# Designing a minibinder against a DinB-like protein

The target is a DinB-like domain-containing protein from Entotheonella, and the sequence used may be a single domain of it. Its binding site is largely helical, with neighboring loops, and mixes charged, polar and hydrophobic side chains.

Target sequence: MVQPEAFLVMVNNALDGMLRILEELGDDRVNQRPDLPEANSPYIIMAHCVGLTHYWIGRVCAGRPYARDRDGEFRAHGSLAEMQQAVRDLQGHLAEDIKQVKIDQPAAGELDGRHQDLHHLKQGDFLMRCFKELAQHHGHMDITRDILQRG

Starting binder, 67 residues: MDSIYRFFREAGFTEREARKLVALLRGDPETLEAVRRLVEAYERGEASFKEAARLVYEQLAEMMRRS

Predicted starting complex, target first:
């Protein structure tokens, strides 16, 4: 069974990896959308990842108050420096959140309505879901970067 | 999965992009099944490439919004 602290190392590695993609793109491109139906910019993908990590680990697992504006994540726009700060702030919170996580206990904070069918799951399950979503979006950002760089 | 890869190549994605899209779909079984059905319908001549491609792109966008 993976310990919460080891899990946090994996989460931070994923966040750092995605932030490096934004740094590679630079301010000129982080807010660009690829020419695909409903495509999101790398900035939006990163904002969504910041939000979902606050949600799953901070609120659901650790019980930290967090009012998620999920719709706002999909409208996010800003500078690379602003997102670097947002990721650093999240990681500071996660360092404290992980001390409160008890993998065999139910959710410590409120699940969104869209997740009410998950009420029977445990904090360990929510940590795993968080990482799965981060890995998936890291893949989204990776291909988004490739498309943007070709023109 | 070969048919989905070929579909993305026909749609104009590079080899690298098509491989990444296929890998992404493997992580989302619901979207993978929907895309598979659309590609198969195209291969059977039941939909034009343009119609199938539009629907496949919509599935990719919906996958992002669900997570």
């Amino acid at each position: 069974m993976v310990q919460p602290e080891a899990f946090l190392v994996m989460v931070n590695n994923a966040l750092d990896g995605m932030l490096r993609i934004l740094e590679e793109l630079g301010d000129d491109r982080v807010n660009q959308r690829p020419d695909l139906p409903e495509a999101n910019s790398p900035y939006i993908i990163m904002a969504h990842c910041v939000g979902l990590t606050h949600y799953w680990i901070g609120r659901v697992c650790a019980g930290r108050p967090y009012a998620r504006d999920r719709d706002g994540e999909f409208r996010a726009h800003g500078s690379l420096a602003e997102m670097q700060q947002a990721v650093r702030d999240l990681q500071g919170h996660l360092a404290e959140d992980i001390k409160q996580v008890k993998i065999d206990q139910p959710a410590a904070g409120e699940l969104d309505g869209r997740h009410q069918d998950l009420h029977h799951l445990k904090q360990g399950d929510f940590l795993m879901r968080c990482f799965k979503e981060l890995a998936q979006h890291h893949g989204h950002m990776d291909i988004t970067r490739d498309i943007l760089q070709r023109g | 999965m070969d048919s989905i890869y070929r579909f993305f190549r026909e749609a104009g994605f590079t080899e690298r992009e098509a491989r990444k899209l296929v890998a992404l779909l493997r992580g989302d079984p619901e979207t993978l099944e929907a895309v598979r059905r659309l590609v198969e319908a195209y291969e059977r001549g039941e939909a034009s490439f343009k119609e199938a491609a539009r629907l496949v792109y919509e599935q990719l966008a919906e996958m992002m919004r669900r997570s």

Every structure and binding outcome here comes from computation, and none has been measured.

The binder's helix 2 lies against the target helix bearing Q136, H140, D142, I143, D146 and I147. Its helix 4 and short tail run past the target's P37, E38, N40, H48 and R70. Each mutant is compared with the parent, meaning the best design so far.

## E17N

The binder's E17, in helix 2, forms a salt bridge with the target's R150 and rests against I143 and I147. What does E17N do to predicted affinity?

It lowers it, and the mutant has no reliably modelled position on the target. Asparagine is shorter than glutamate and neutral, so the likely cost is the charge pairing with R150. The parent stays.

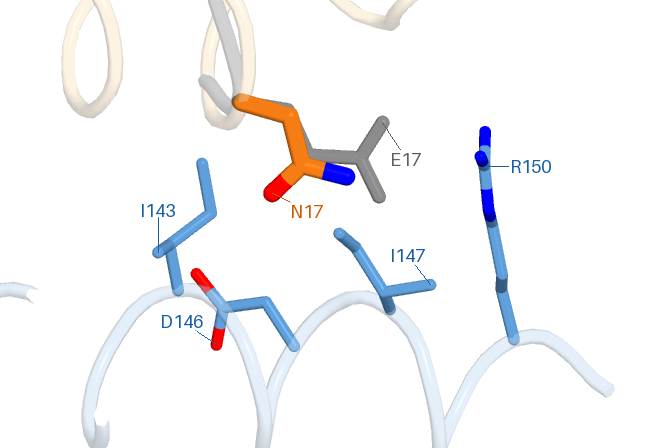
E17N overlaid on the parent's pose, with the old side chain gray, the new one orange, and the target's I143, D146, I147 and R150 blue. Only one of the repeated predictions is pictured each time, with dashes for its possible hydrogen bonds; the text goes by what most predictions agree on, which may be fewer bonds.

## R66A

R66, in the binder's tail, hydrogen bonds through its backbone to the target's R114. Could R66A give a tighter modelled hold?

No, the predicted hold stays similar. The backbone of A66 bonds to the target's H137 instead, while the binder's L24 and M64 shift some of their packing. Backbone bonds need no particular side chain, which may be why the arginine is dispensable. The change is not kept.

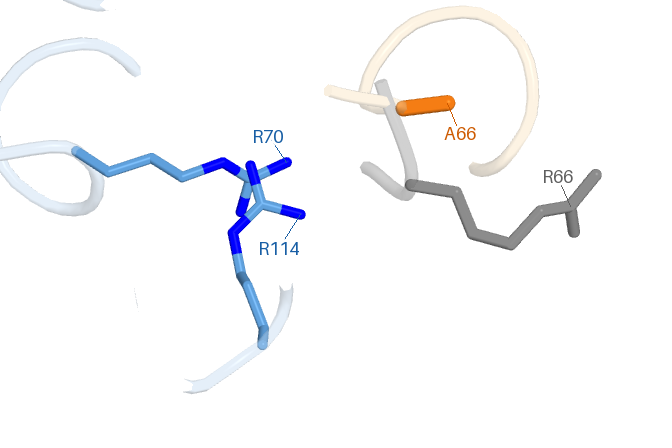
R66A beside the target's R70 and R114.

## M64Q

M64, in the binder's helix 4, sits among the target's N40, I45, H48, F74, H137 and H140. Is the M64Q mutant predicted to bind more tightly than the parent?

Yes, far more tightly. Q64 hydrogen bonds to N40 and keeps packing against N40 and H140. Elsewhere, the binder's M63 backbone and S67 gain hydrogen bonds to Q136, and L24 reaches I143, although S67 loses its backbone bond to R70.

Glutamine is about as long as methionine but ends in an amide, which probably suits a pocket lined with asparagine and histidines. This mutant becomes the parent.

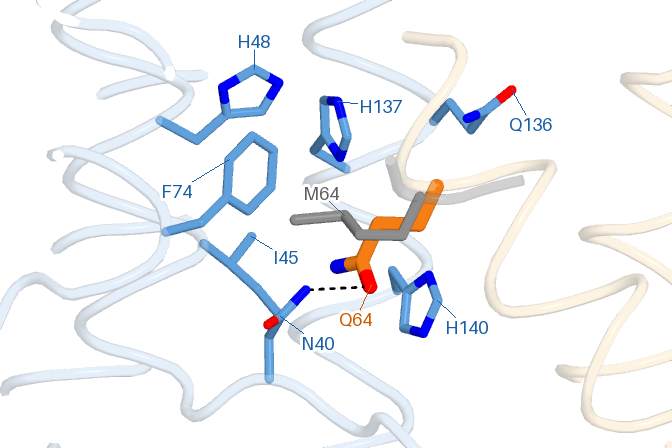
M64Q among the target's N40, I45, H48, F74, Q136, H137 and H140.

## E17W/Q64S

The binder's E17 pairs with the target's R150 and touches D146 and I147, while Q64 bonds to N40 and leans on H140. If the binder carried E17W/Q64S, would its computed binding get stronger?

No, it is predicted to weaken sharply, with no dependable docking arrangement. Tryptophan replaces a charge with a bulky ring, and serine may be too short to reach N40. Either could be responsible, and both are dropped.

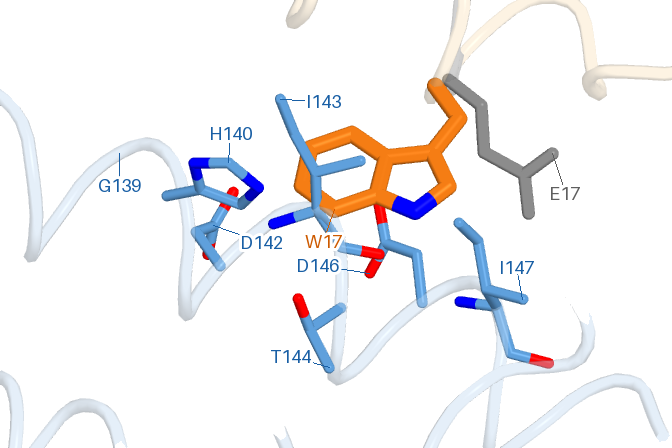
E17W overlaid on the parent's pose, near the target's H140, D142, I143, D146 and I147.

## K20G

K20, in the binder's helix 2, makes salt bridges to the target's D142 and D146 and lies against I143, with the like-charged R145 nearby. What does K20G do to predicted affinity?

It lowers it greatly, and the complex can no longer be modelled with confidence. Glycine offers nothing to the aspartates or to I143, and it tends to destabilize helices, so both contact and shape may suffer. K20 stays.

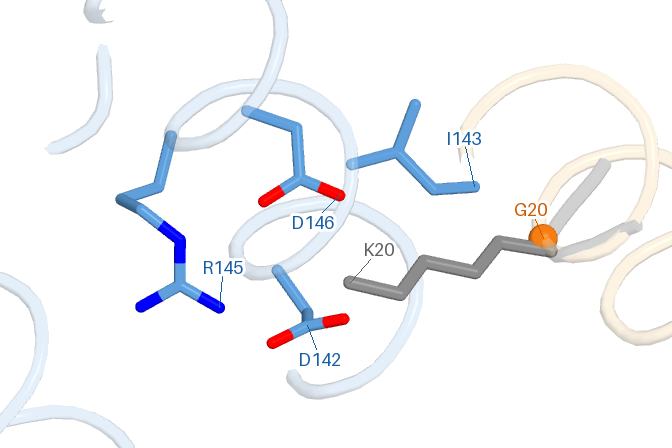
K20G overlaid on the parent's pose, facing the target's D142, I143, R145 and D146.

## S67G

The binder's terminal S67 hydrogen bonds to the target's Q136, bonds through its backbone to H48, and touches E133 and H137. Could S67G give a tighter computed hold?

Yes, the predicted hold is tighter. The backbone of G67 bonds to the target's R68 and R114, while the binder's R66 trades R114 for backbone bonds to H48 and H137. Q64 also gains a bond to the backbone of N40.

Glycine's small size and flexibility probably let the tail settle differently, with the negatively charged chain end near the arginines. The new parent carries M64Q/S67G.

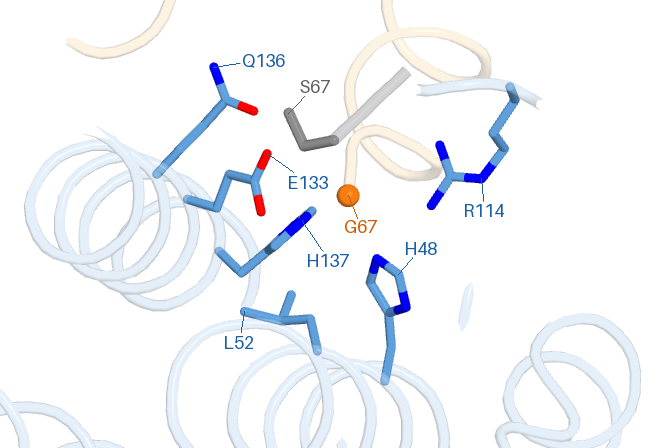
S67G with the target's H48, L52, R114, E133, Q136 and H137.

## R65V

R65, at the end of the binder's helix 4, packs against the target's F74. Its backbone bonds to R70, although the two arginines bring like charges together. Is R65V predicted to bind more tightly than the parent?

No, predicted binding is much weaker, and the binder's placement becomes uncertain. Any relief from repulsion seems to be outweighed. Short, branched valine may fail to reach F74, and it is less at home in a helix. R65 is retained.

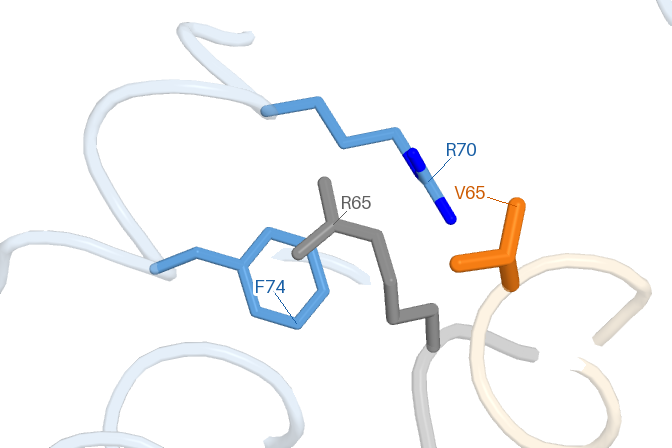
R65V overlaid on the parent's pose, next to the target's R70 and F74.

## T14Q

T14, in the loop before the binder's helix 2, only grazes the target's R150. With T14Q, would modelled binding get stronger?

No, it is predicted to weaken substantially. Q14 also just brushes R150, while the binder's E17 loses contact with D146 and Q64 loses its bond to the N40 backbone.

These small shifts do not readily explain the drop. Threonine often caps the start of a helix, so an effect on the binder's own shape is possible. The parent stands.

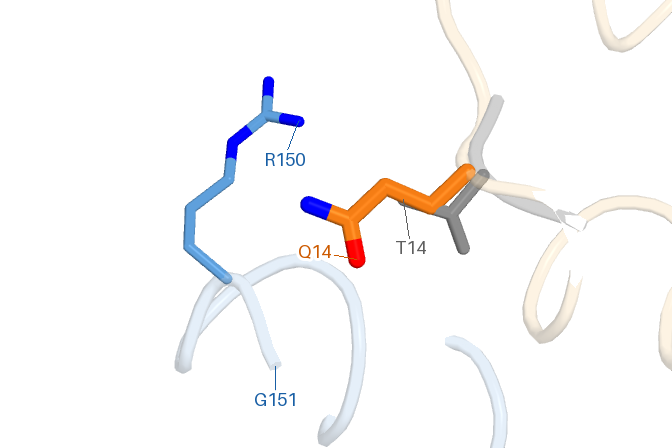
T14Q near the target's R150 and G151.

## L24I

L24, in the binder's helix 2, lies across the target's Q136, G139, H140 and I143. What does L24I do to computed affinity?

It lowers the predicted affinity considerably. Of those partners, I24 keeps only H140. The binder's E17 slips from D146 and I147 toward I143, K20 stops packing on D142, and E58 comes near the like-charged E38. A new backbone bond from G67 to H48 does not compensate.

Isoleucine branches closer to the backbone than leucine, which probably spoils the fit between the helices. L24 remains.

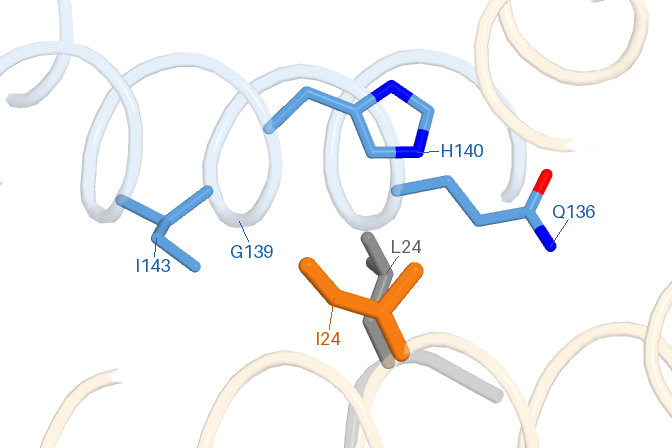
L24I against the target's Q136, G139, H140 and I143.

## K20L/Q64Y

The binder's K20 bridges the target's D142 and D146, while Q64 bonds to N40 and its backbone and touches H140. Could K20L/Q64Y give a tighter modelled hold?

No, the predicted hold is far looser, and no trustworthy arrangement emerges. Leucine suits a helix but, like glycine, cannot pair with aspartates. Tyrosine may crowd the space around N40. Their effects cannot be separated, and neither is kept.

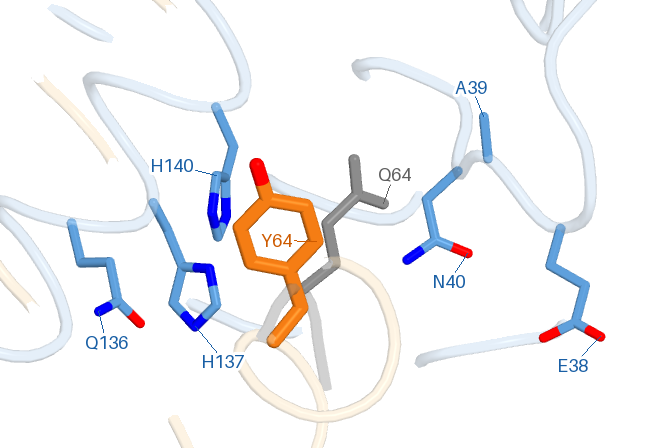
Q64Y overlaid on the parent's pose, with the target's E38, A39, N40, Q136, H137 and H140.

## E17Y

In this parent, the binder's E17 still pairs with the target's R150 and touches D146 and I147. Is E17Y predicted to bind more tightly?

No, computed binding is far weaker, without a convincing bound position. An aromatic ring can stack on arginine, but here it apparently cannot replace a negative charge, consistent with the asparagine and tryptophan mutants. The parent is unchanged.

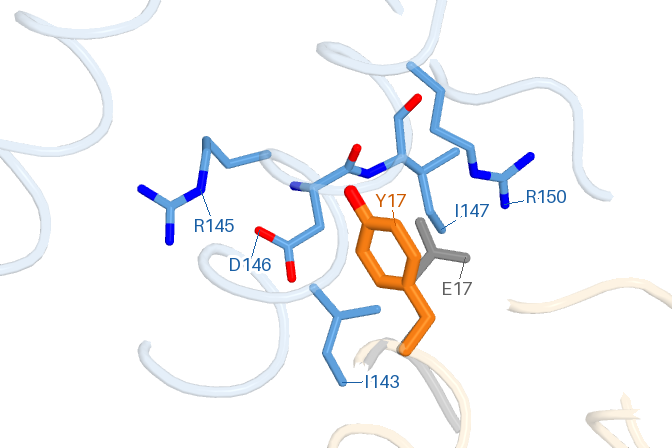
E17Y overlaid on the parent's pose, near the target's I143, R145, D146, I147 and R150.

## Y57E

Y57, in the binder's helix 4, rests on L36 and P37 in a target loop. If the binder carried Y57E, would predicted binding get stronger?

No, it is expected to weaken greatly, and the model loses confidence in where the binder sits. Aromatic rings pack well on proline and leucine. Glutamate probably gives up that fit and puts a charge against a nonpolar patch. Y57 is kept.

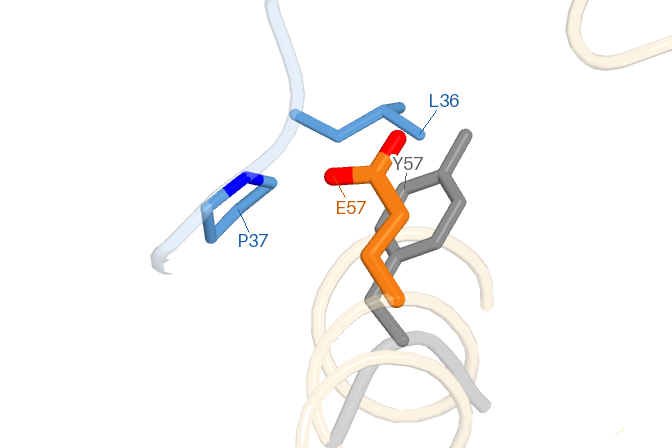
Y57E overlaid on the parent's pose, beside the target's L36 and P37.

## G67Y

The binder's G67 bonds through its backbone to the target's R68 and R114. What does G67Y do to predicted affinity?

It lowers it steeply. Y67 packs on the target's K132, E133, Q136 and H137, and its backbone bonds to H48 and H137. The binder's G27 gains backbone bonds to K132 and Q136, and R65 pairs with E38.

However, the terminal bonds to the arginines disappear, as do the bonds from R66 to H48 and from Q64 to the N40 backbone. Like serine, tyrosine seems to hold the tail in a less favorable place, despite the added contacts. G67 stays.

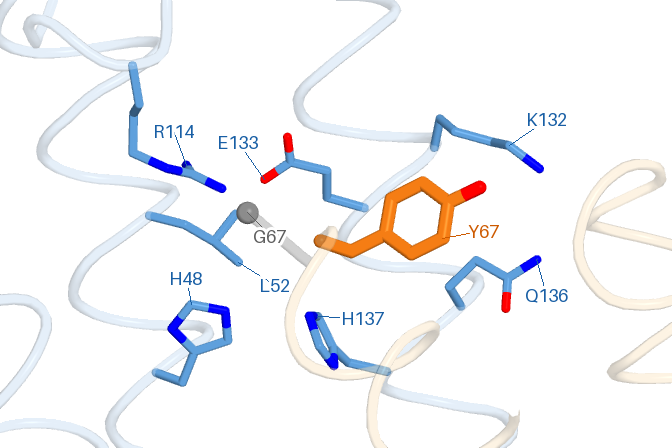
G67Y with the target's H48, L52, R114, K132, E133, Q136 and H137.

## E17R

The binder's E17 lies by the target's D146 and I147, salt bridged to R150. Could E17R give a tighter computed hold?

No, the predicted hold is much looser, and the binding geometry is unresolved. Arginine could in principle pair with D146, but it would also face R150 with a like charge. Every replacement tried here removes the acid, which suggests that the salt bridge matters. E17 remains.

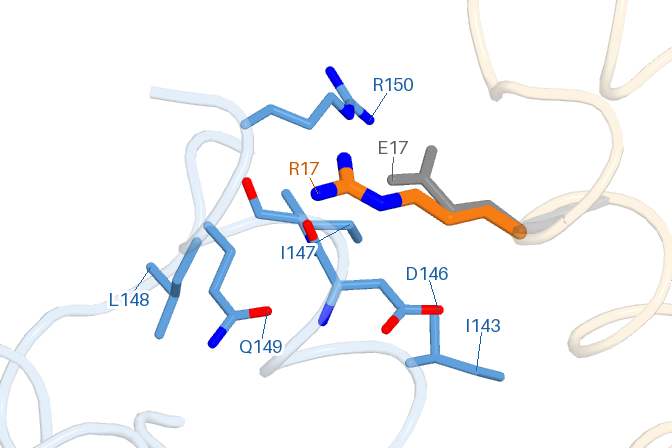
E17R overlaid on the parent's pose, near the target's I143, D146, I147 and R150.

## E58R/M63F

In the binder's helix 4, E58 makes no lasting contact with the target, while M63 lies against Q136 and H140. Is E58R/M63F predicted to bind more tightly than the parent?

Yes, modelled binding is tighter. F63 keeps methionine's partners, R58 also lacks a stable contact, and the binder's Q64 now packs on I45.

A rigid ring may sit better against H140, and reversing the charge at 58 may help at a distance with the target's E38. Neither change is tested alone, so the gain belongs to the pair. Both enter the parent.

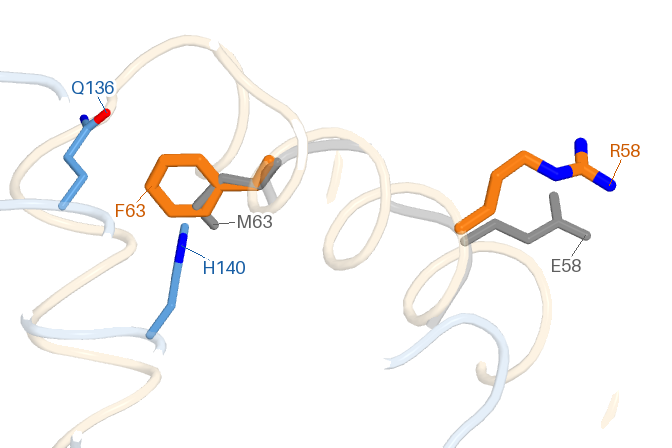
E58R/M63F, with the target's Q136 and H140.

## D28E/F63E

D28, in the loop after the binder's helix 2, hydrogen bonds to the target's Q136, and F63 packs on Q136 and H140. With D28E/F63E, would computed binding get stronger?

No, it is predicted to weaken markedly. E28 keeps the Q136 bond and adds a salt bridge to K132. E63 hydrogen bonds to Q136 and H140, and the backbone of the binder's Q64 bonds to H137.

The new bonds may not repay the cost of partly burying a charge where methionine or phenylalanine packs, though D28E could also contribute. Both changes are discarded.

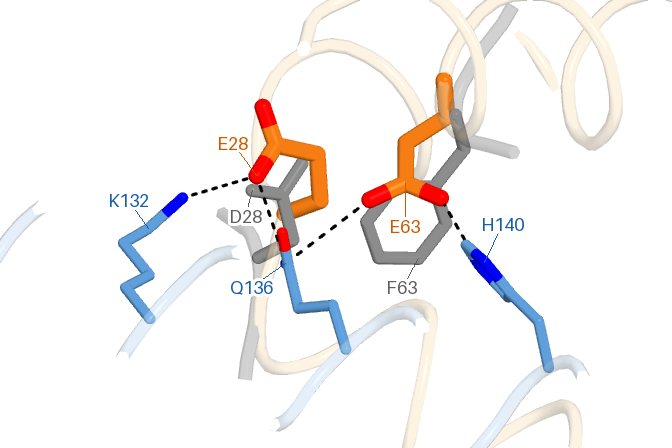
D28E/F63E with the target's K132, Q136 and H140.

## What the target wants from a binder

The best design carries E58R/M63F/M64Q/S67G. Its interface is confidently modelled, and it is predicted to bind far better than the starting binder.

Final sequence: MDSIYRFFREAGFTEREARKLVALLRGDPETLEAVRRLVEAYERGEASFKEAARLVYRQLAEFQRRG

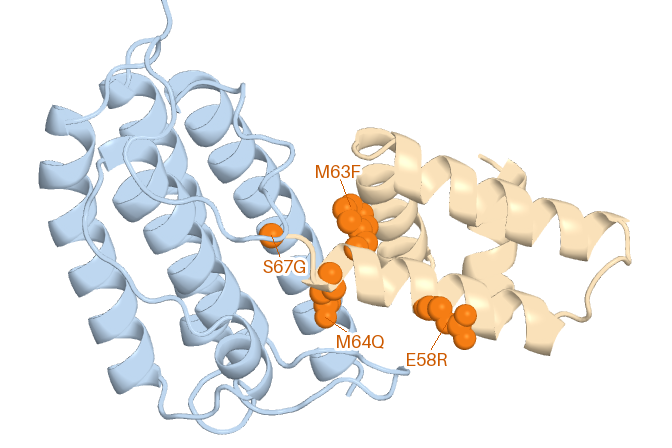
The whole final complex, with the target pale blue, the binder pale orange, and the side chains that differ from the start as orange spheres.

Along the binder's helix 2, the predictions favor matched charges: glutamate at 17 for the target's R150, and lysine at 20 for D142 and D146. Leucine at 24 fits against Q136, G139 and H140. The binder's F13, R16 and L21 add contacts, but their importance is untested.

Along helix 4, they favor tyrosine at 57 over the target's L36 and P37, glutamine at 64 for N40, and arginine at 65 against F74. Phenylalanine at 63 beside H140 is supported only together with R58. The tail binds through its backbone, with glycine preferred at 67, while position 66 tolerated alanine in the starting design.

The predictions argue against removing the charges at 17 and 20, placing isoleucine at 24 or valine at 65, putting an acid at 57 or perhaps 63, and adding bulk at the terminus. They also favor keeping T14, although it hardly meets the target. Extra contacts alone do not guarantee tighter predicted binding.